# An antibody Fv interface with an Oxalobacter helix-turn-helix regulator

The target was a helix-turn-helix transcriptional regulator from Oxalobacter, or possibly one domain of it, and the binder was an antibody Fv of 220 residues.

Target sequence: MLYFAHYSNINLIIMSKLKECRKKHGLSLQLVSDELNISVSHLSRIERGRQVPSPDLAERLSDFFHGEVSEMEILYPQRFSQ

Starting design: VH: EVQLQESGPSLVKPSQTLSLTCSVTGDSIRPYSWSWIRKFPGNKLEYMGYIAFLDITGYHPSLKSRISITRDTSKNQYYLQLNSVTTEDTATYYCARGNFRYWGQGTSVTVSS VL: DIVLTQSPATLSVTPGDSVSLSCRASQSVSDKLHWYQQKSHESPRLLIKYISQRMSGIPSRFSGSGSGTDFTLSINSVETEDFGMYFCQQTLVEPWTFGGGTKLEIK

Structure prediction before any mutation:
Amino acid sequence: MLYFAHYSNINLIIMSKLKECRKKHGLSLQLVSDELNISVSHLSRIERGRQVPSPDLAERLSDFFHGEVSEMEILYPQRFSQ
Amino acid sequence: EVQLQESGPSLVKPSQTLSLTCSVTGDSIRPYSWSWIRKFPGNKLEYMGYIAFLDITGYHPSLKSRISITRDTSKNQYYLQLNSVTTEDTATYYCARGNFRYWGQGTSVTVSS
Amino acid sequence: DIVLTQSPATLSVTPGDSVSLSCRASQSVSDKLHWYQQKSHESPRLLIKYISQRMSGIPSRFSGSGSGTDFTLSINSVETEDFGMYFCQQTLVEPWTFGGGTKLEIK
């Protein structure tokens, strides 16, 4: 466990499927945020599990990735991380 | 509200190319994925393929050699091109958003001499 | 391809009856199993996503359950507007596939 992870573990332990999917495609937070018209900080909090998006935003995020990450994985990242 | 409408020919001759357009209103197509589905006589549904962000496409393996899905974000439209059609391609064709929440009304296409 | 087998092919019922429609997958589809209704001359309508999540505007008499390879759509007290075709769909493994459908018809 890294020092940063210990003090920010809640923020960084959740390596969400959304973050994993975005990074797999080599997409920046900025690009995805711009396409979906949300702030970079908002998307960052969502993919770290620090903010639960609305059901509508979860649907739009999943749709952006053609369902590669499901709405459930976006809404409940703790259930699917590990 | 998001609405989708298919358009194109209702009759195509064997060996020709079927070309369909899906016109989308109520939202931009740019940030989402968009699919084509067809329903054969006898009520069998087939997922044909999609186009998504950065024009990434994926196609049903059985169609991959003759299908092309493209889009024009400035017209808010996306397209199906199916080459070398046979009577087995006779179906109702639907456009749908990638999460299948929104569907077009469908367009009937007959492939016949 | 993952094959989804729906049974029965046709289900004849009287309004007010409660029914269950089966969908069985040739391999596990995790939670990526969805249900559609299609009435004559209409496009498919998404009823339930991810096994059990009813879409907005879908009556509470519709419910979904199951896991792994065995899934069920239940309609408690069928109404006349419910008659039509019902399809399941998996979105875990491409190509995404649909079941062959169950026709719900009036007895």

The site lay mostly on helices and was rich in acidic residues, including target Glu35, Glu59, Asp63 and Glu71, with His66 presented on a loop. All structures and binding effects were computational predictions, and none was measured experimentally. Residues are numbered sequentially along each chain shown, not by an antibody numbering scheme.

## Contacts with the acidic helices

The first variant had methionine in place of heavy-chain Tyr32 (CDR-H1) and histidine in place of light-chain Tyr50 (CDR-L2). Tyr32 had rested against target Leu36, Arg60 and Asp63 and hydrogen-bonded to Arg60. Tyr50 had covered target Ser70, Glu71 and Met72 and bonded to the Glu71 backbone. Judged against the starting design, the variant's predicted hold was looser, and it was dropped. Met32 kept only the Asp63 contact, while His50 had no stable partner. Losing the tyrosine contacts probably mattered, although the two swaps were not separated.

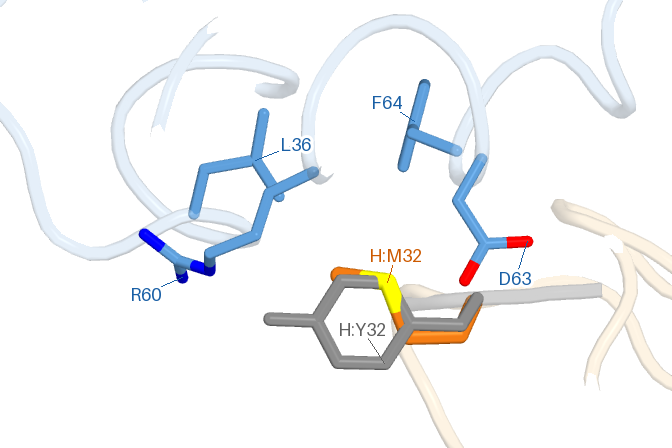
Methionine in place of heavy-chain Tyr32, with the old side chain in gray, the new in orange, and target Leu36, Arg60, Asp63 and Phe64 in blue. Throughout, dashed lines are the polar contacts of just the one model drawn; some don't hold up in repeat predictions, and the text doesn't count them.

Next came histidine in place of heavy-chain Arg97 (CDR-H3), which had lain against target Asp63 and formed a salt bridge with it. The takeaway was that predicted binding deteriorated, so arginine stayed. Histidine still touched Asp63 but formed no salt bridge. Heavy-chain Tyr32 also let go of target Arg60, and heavy-chain Ser33 lost its backbone hydrogen bond with Asp63. A shorter, largely uncharged side chain was probably a poor partner for the carboxylate.

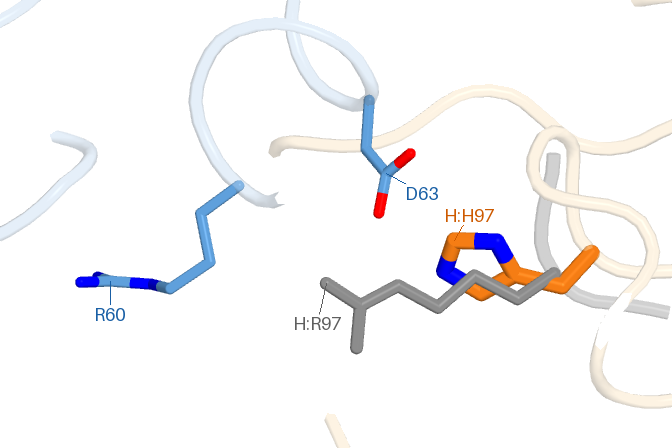
Histidine in place of heavy-chain Arg97, beside target Arg60 and Asp63.

The same histidine swap was then combined with leucine in place of heavy-chain Arg30 (CDR-H1), the salt-bridge partner of target Glu35. The computed effect on binding was strongly negative, and neither swap was kept. Both salt bridges disappeared, and Leu30 only grazed Glu35. Backbone hydrogen bonds to target Asp63 and Glu71 were also lost. Since the decline exceeded that with histidine alone, removing a second positive charge from this acidic site seemed to carry its own cost.

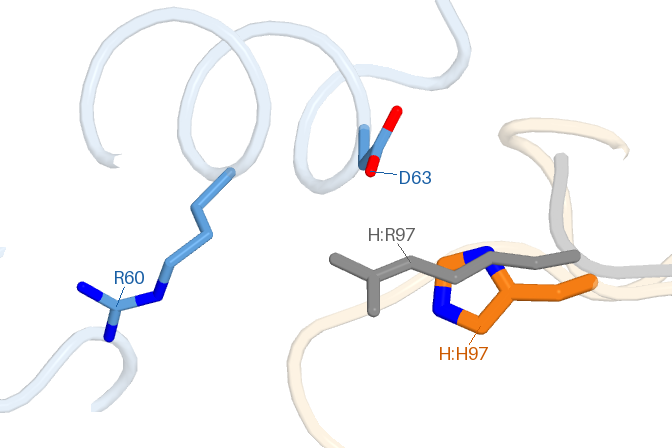
Histidine in place of heavy-chain Arg97 in the paired variant, with target Arg60 and Asp63.

## The His66 loop and its adjoining helix

Another variant had arginine in place of heavy-chain Tyr50 (CDR-H2), whose ring had rested on target His66. This was predicted to be a strongly affinity-reducing change and was rejected. The complex could not be modelled with confidence, so no new contacts could be assigned. One possibility was that a flexible, charged side chain fitted poorly among the aromatic residues around His66, which included heavy-chain Tyr47 and light-chain Trp96.

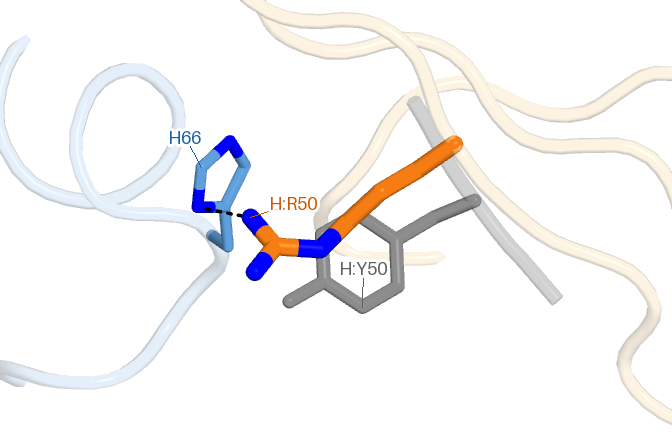
Arginine in place of heavy-chain Tyr50, with target His66.

Lysine in place of heavy-chain Ala52 (CDR-H2) was tried together with threonine in place of heavy-chain Asn99 (CDR-H3). The alanine had only brushed target His66, and the asparagine had scarcely reached Glu59 and Asp63. The calculations indicated that the pair favored complex formation, and this became the best design so far. Lys52 formed a salt bridge with target Glu68. Thr99 settled against Asp63, hydrogen-bonding through both backbone and side chain, and heavy-chain Ser33 gained a bond to the Asp63 backbone. The added charge pair, the added hydrogen bonds or both could have been responsible.

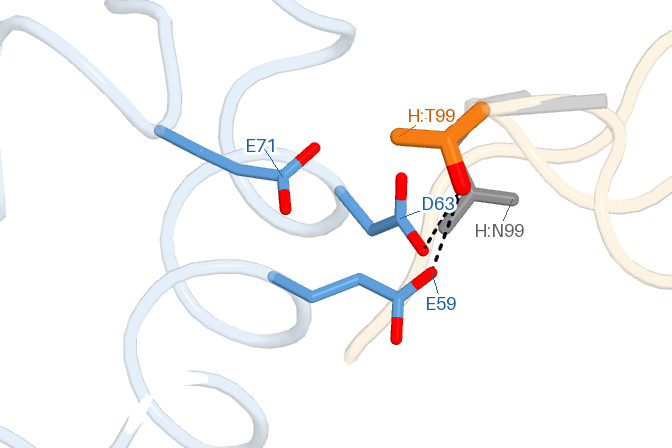
Threonine in place of heavy-chain Asn99, with target Glu59, Asp63 and Glu71.

On this background, glutamate was put in place of heavy-chain Tyr32, which had contacted target Arg60 and Asp63 and hydrogen-bonded to Arg60. Introducing it brought a decline in predicted binding, and tyrosine was retained. Glu32 formed a salt bridge with Arg60 and still touched Asp63, but other binder residues lost packing against target Glu35, Asp63 and Met72. The new charge pair apparently could not make up for losing the ring and placing an acid beside Asp63.

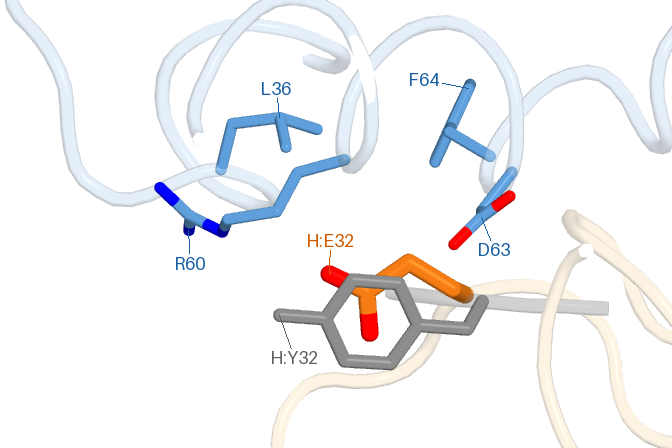
Glutamate in place of heavy-chain Tyr32, with target Leu36, Arg60, Asp63 and Phe64.

The following variant carried asparagine in place of heavy-chain Lys52 and alanine in place of heavy-chain Thr99, the respective partners of target Glu68 and Asp63. Compared with the best design so far, its modelled hold was much looser, so Lys52 and Thr99 remained. Neither new residue engaged the target consistently, and heavy-chain Phe53 lost contact with target His25 and Phe65. This supported a role for the polar contacts of the pair, again without showing which position mattered more.

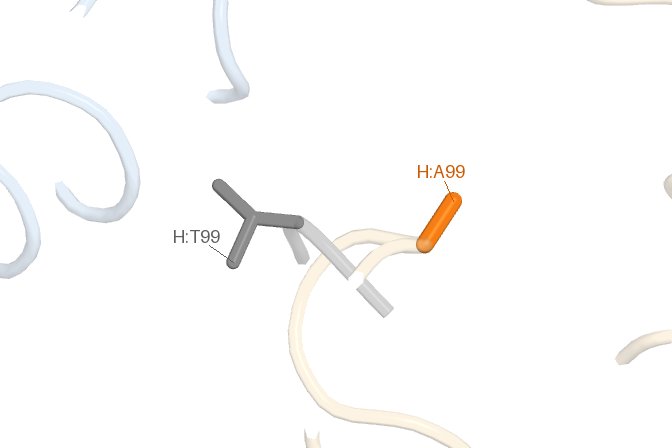
Alanine in place of heavy-chain Thr99, with the previous binder superimposed on the new pose.

## The light-chain loops and Met72

Glutamate was next put in place of light-chain Val93 (CDR-L3), which had made no lasting contact with the target. The upshot was that predicted binding held steady, and the swap was not adopted. Glu93 found no partner either. A salt bridge appeared between light-chain Lys32 and target Glu73, but brought no evident benefit.

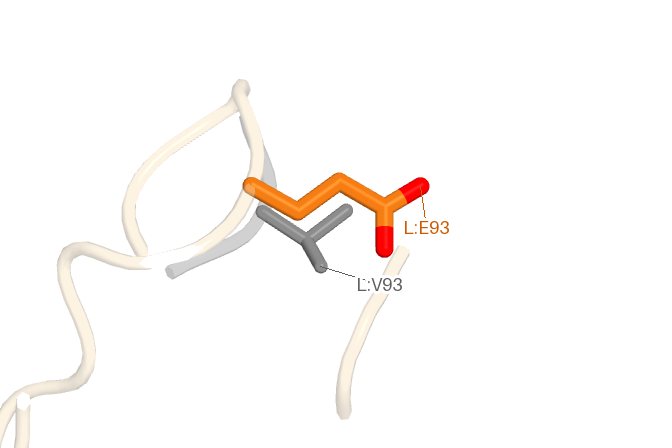
Glutamate in place of light-chain Val93.

Valine in place of light-chain Asp31 (CDR-L1) altered a residue that had only skimmed target Met72. The computed effect on binding was neutral, and aspartate stayed. Valine made no persistent contact, which suggested that this peripheral position contributed little with either side chain.

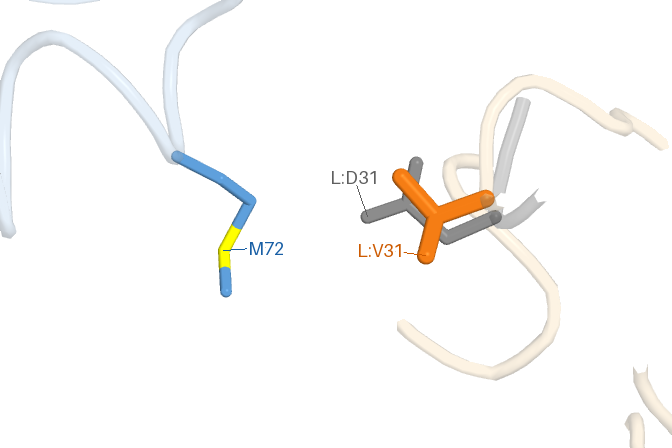
Valine in place of light-chain Asp31, near target Met72.

Aspartate was then tried in place of light-chain Tyr50, which had lain across target Ser70, Glu71 and Met72. In the modelled complex this was an affinity-neutral change, and it was not carried forward. Asp50 had no stable contact, but heavy-chain Pro31 gained packing on target Leu36, while heavy-chain Arg97 bridged to Glu59 and packed against Asp63. Either those gains offset the loss or the tyrosine contributed little. The result hinted that the first variant had suffered mainly from its heavy-chain swap.

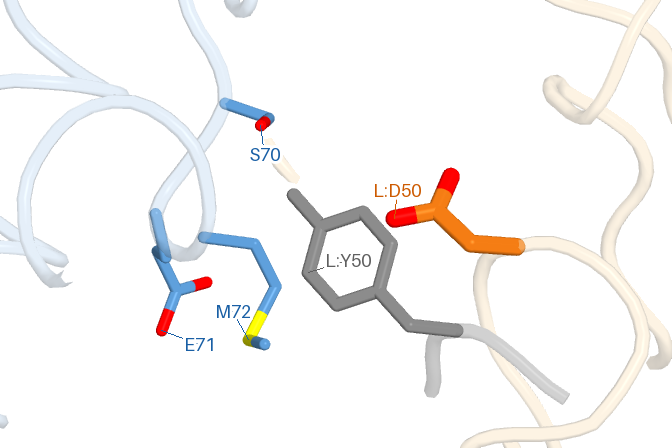
Aspartate in place of light-chain Tyr50, with target Ser70, Glu71 and Met72.

Further along CDR-L2, phenylalanine was put in place of light-chain Gln53, which had made only glancing contact with target Met72. According to the calculations, the swap favored complex formation, and it entered the best design so far. The ring packed against Met72. Aromatic rings generally suit the methionine thioether, although the appearance of this contact did not establish it as the cause of the gain.

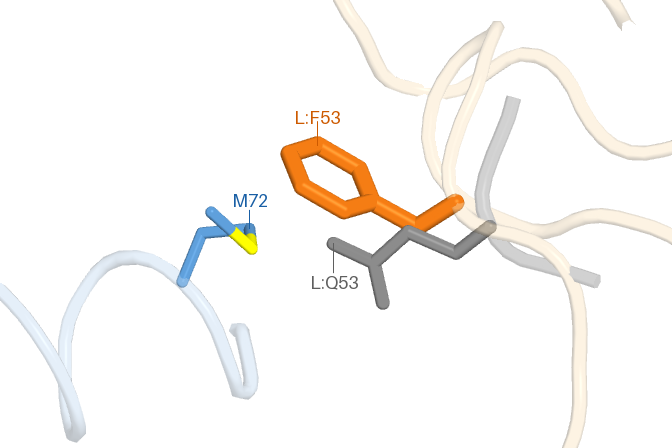
Phenylalanine in place of light-chain Gln53, beside target Met72.

## CDR-H3 and the Glu59–Asp63 surface

One variant combined isoleucine in place of heavy-chain Arg97 with glutamate in place of light-chain Phe53. The arginine had been salt-bridged to target Asp63, and the phenylalanine had leaned on Met72. Introducing both produced a large decline in expected binding, and they were discarded. Ile97 had no steady partner, and Glu53 hardly reached Met72. Heavy-chain Tyr32 exchanged its hydrogen bond to target Arg60 for new contacts with Glu35, Leu36 and Asp63, while heavy-chain Ser33 lost its backbone pairing with Asp63. As with histidine at position 97, the missing charge was a likely cause, though the glutamate may have added to it.

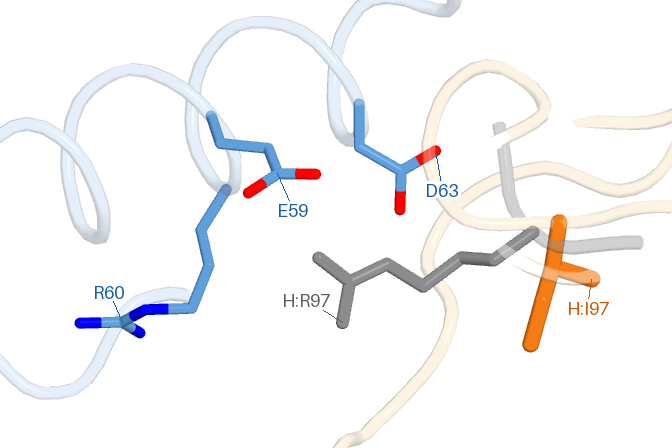
Isoleucine in place of heavy-chain Arg97, with target Glu59, Arg60 and Asp63.

Leucine in place of heavy-chain Phe100 changed a CDR-H3 residue with no regular target contact. Against the best design so far, the variant's predicted hold was firmer, and leucine was carried forward. Leu100 did not engage the target either. However, heavy-chain Arg97 gained a salt bridge with target Glu59, and heavy-chain Tyr102 packed against and hydrogen-bonded to the same glutamate, while Thr99 lost its packing on target Asp63. The smaller side chain may have acted indirectly, letting the loop settle toward Glu59.

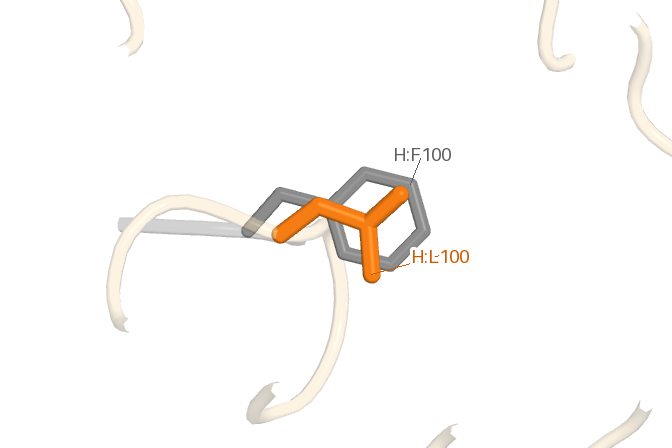
Leucine in place of heavy-chain Phe100.

## The nonpolar patches at Met72, Leu27 and Leu36

Methionine was tried in place of light-chain Phe53, the ring resting on target Met72. The finding was that computed binding held steady, and phenylalanine stayed. Met53 made only marginal contact with Met72, so close aromatic packing there appeared dispensable.

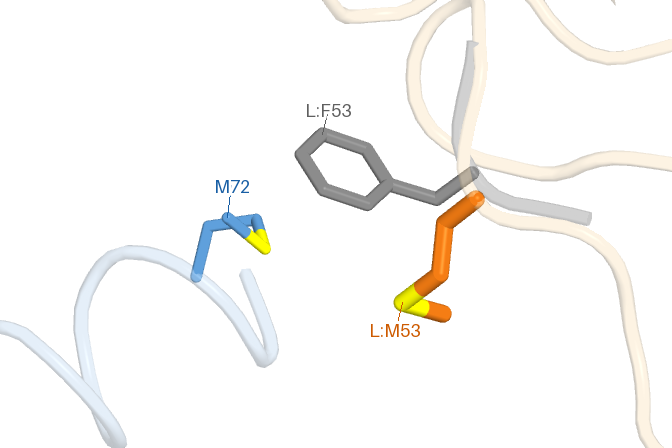
Methionine in place of light-chain Phe53, near target Met72.

Phenylalanine in place of heavy-chain Leu54 (CDR-H2) was paired with lysine in place of light-chain Phe53. The leucine had just brushed target Leu27, whereas Phe53 had packed against Met72. The predicted effect on binding was neutral, and neither swap was taken up. Phe54 lay against target Leu27 and Leu31, and Lys53 maintained the Met72 contact, presumably through its aliphatic stem. The extra nonpolar contact brought no net gain, although opposing effects of the two swaps could not be excluded.

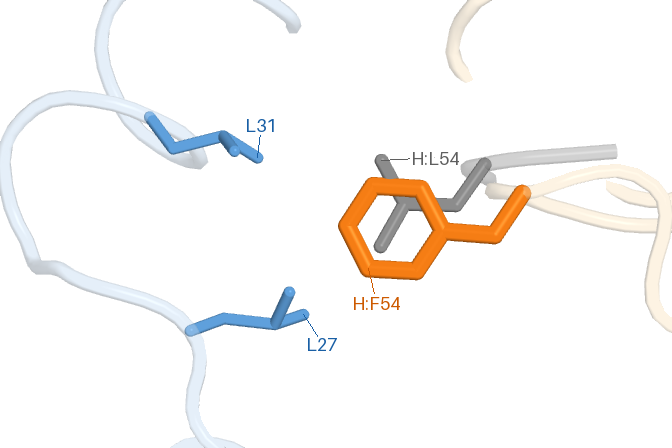
Phenylalanine in place of heavy-chain Leu54, with target Leu27 and Leu31.

Proline was also put in place of light-chain Phe53, again replacing the ring beside target Met72. The change was modelled as affinity-neutral and was not retained. Proline made no sustained target contact yet did about as well as phenylalanine. Packing on Met72 therefore did not adequately explain the earlier advantage over glutamine.

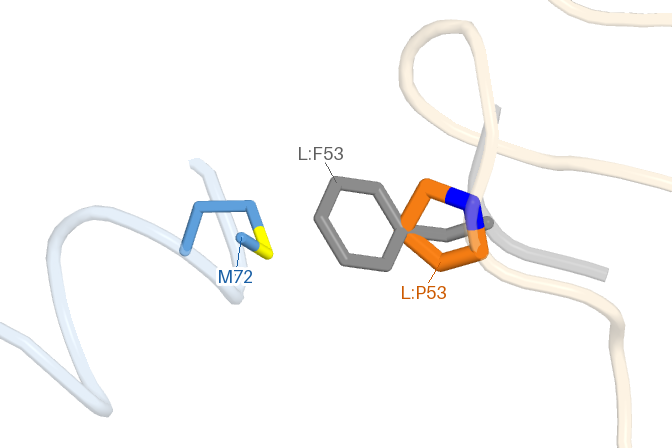
Proline in place of light-chain Phe53, with target Met72.

Glycine in place of heavy-chain Pro31 (CDR-H1) was combined with phenylalanine in place of heavy-chain Tyr50. The old residues had rested on target Leu36 and His66, respectively. The calculations indicated that the pair was neutral toward complex formation, leaving the best design so far unchanged. Gly31 only grazed target Glu35, Leu36, Arg60 and Phe64, while Phe50 preserved the His66 contact. Heavy-chain Leu54 gained packing on target Leu27, and heavy-chain Tyr102 lost it on Glu59. Taken with the arginine variant, this suggested that position 50 depended more on its ring than on its hydroxyl.

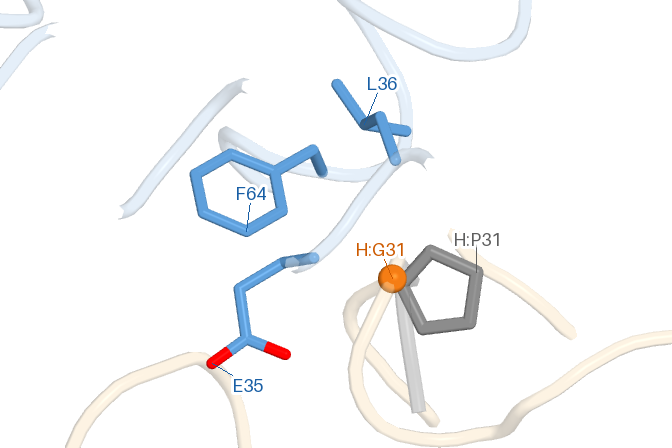
Glycine in place of heavy-chain Pro31, with target Glu35, Leu36 and Phe64.

## The interface as a whole

The best design overall carried heavy-chain Lys52, Thr99 and Leu100 and light-chain Phe53. It was predicted to bind far better than the starting design, and its interface was modelled with confidence.

Final design: VH: EVQLQESGPSLVKPSQTLSLTCSVTGDSIRPYSWSWIRKFPGNKLEYMGYIKFLDITGYHPSLKSRISITRDTSKNQYYLQLNSVTTEDTATYYCARGTLRYWGQGTSVTVSS VL: DIVLTQSPATLSVTPGDSVSLSCRASQSVSDKLHWYQQKSHESPRLLIKYISFRMSGIPSRFSGSGSGTDFTLSINSVETEDFGMYFCQQTLVEPWTFGGGTKLEIK

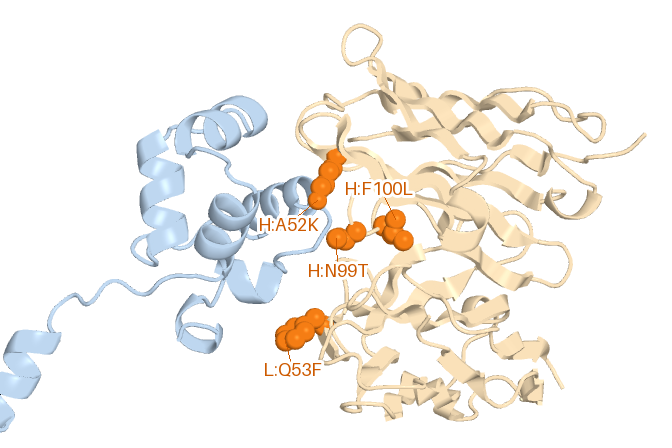
The final complex, with the target in pale blue, the binder in pale orange and the side chains that differ from the start as orange spheres.

The predictions favored a binder that met the target's acidic residues with positive charges and hydrogen-bond donors. In the heavy chain, Arg97 paired with target Glu59 and Asp63, Arg30 with Glu35, and Arg101 with Glu59, while Ser33 and Thr99 hydrogen-bonded to Asp63. Lys52 and Thr99 were supported only as a pair, and the salt bridge from Lys52 to target Glu68 was not among the final contacts. Behind this surface, leucine was preferred to phenylalanine at heavy-chain position 100.

The predictions also favored tyrosine at heavy-chain position 32, against target Arg60 and Asp63, and an aromatic ring at heavy-chain position 50, against His66. The light chain was more permissive: phenylalanine improved on glutamine at position 53, but methionine and proline served about equally well. The swaps to avoid were those that removed heavy-chain Arg97, replaced the rings at heavy-chain positions 32 or 50 with charged side chains, or gave up Lys52 and Thr99 together.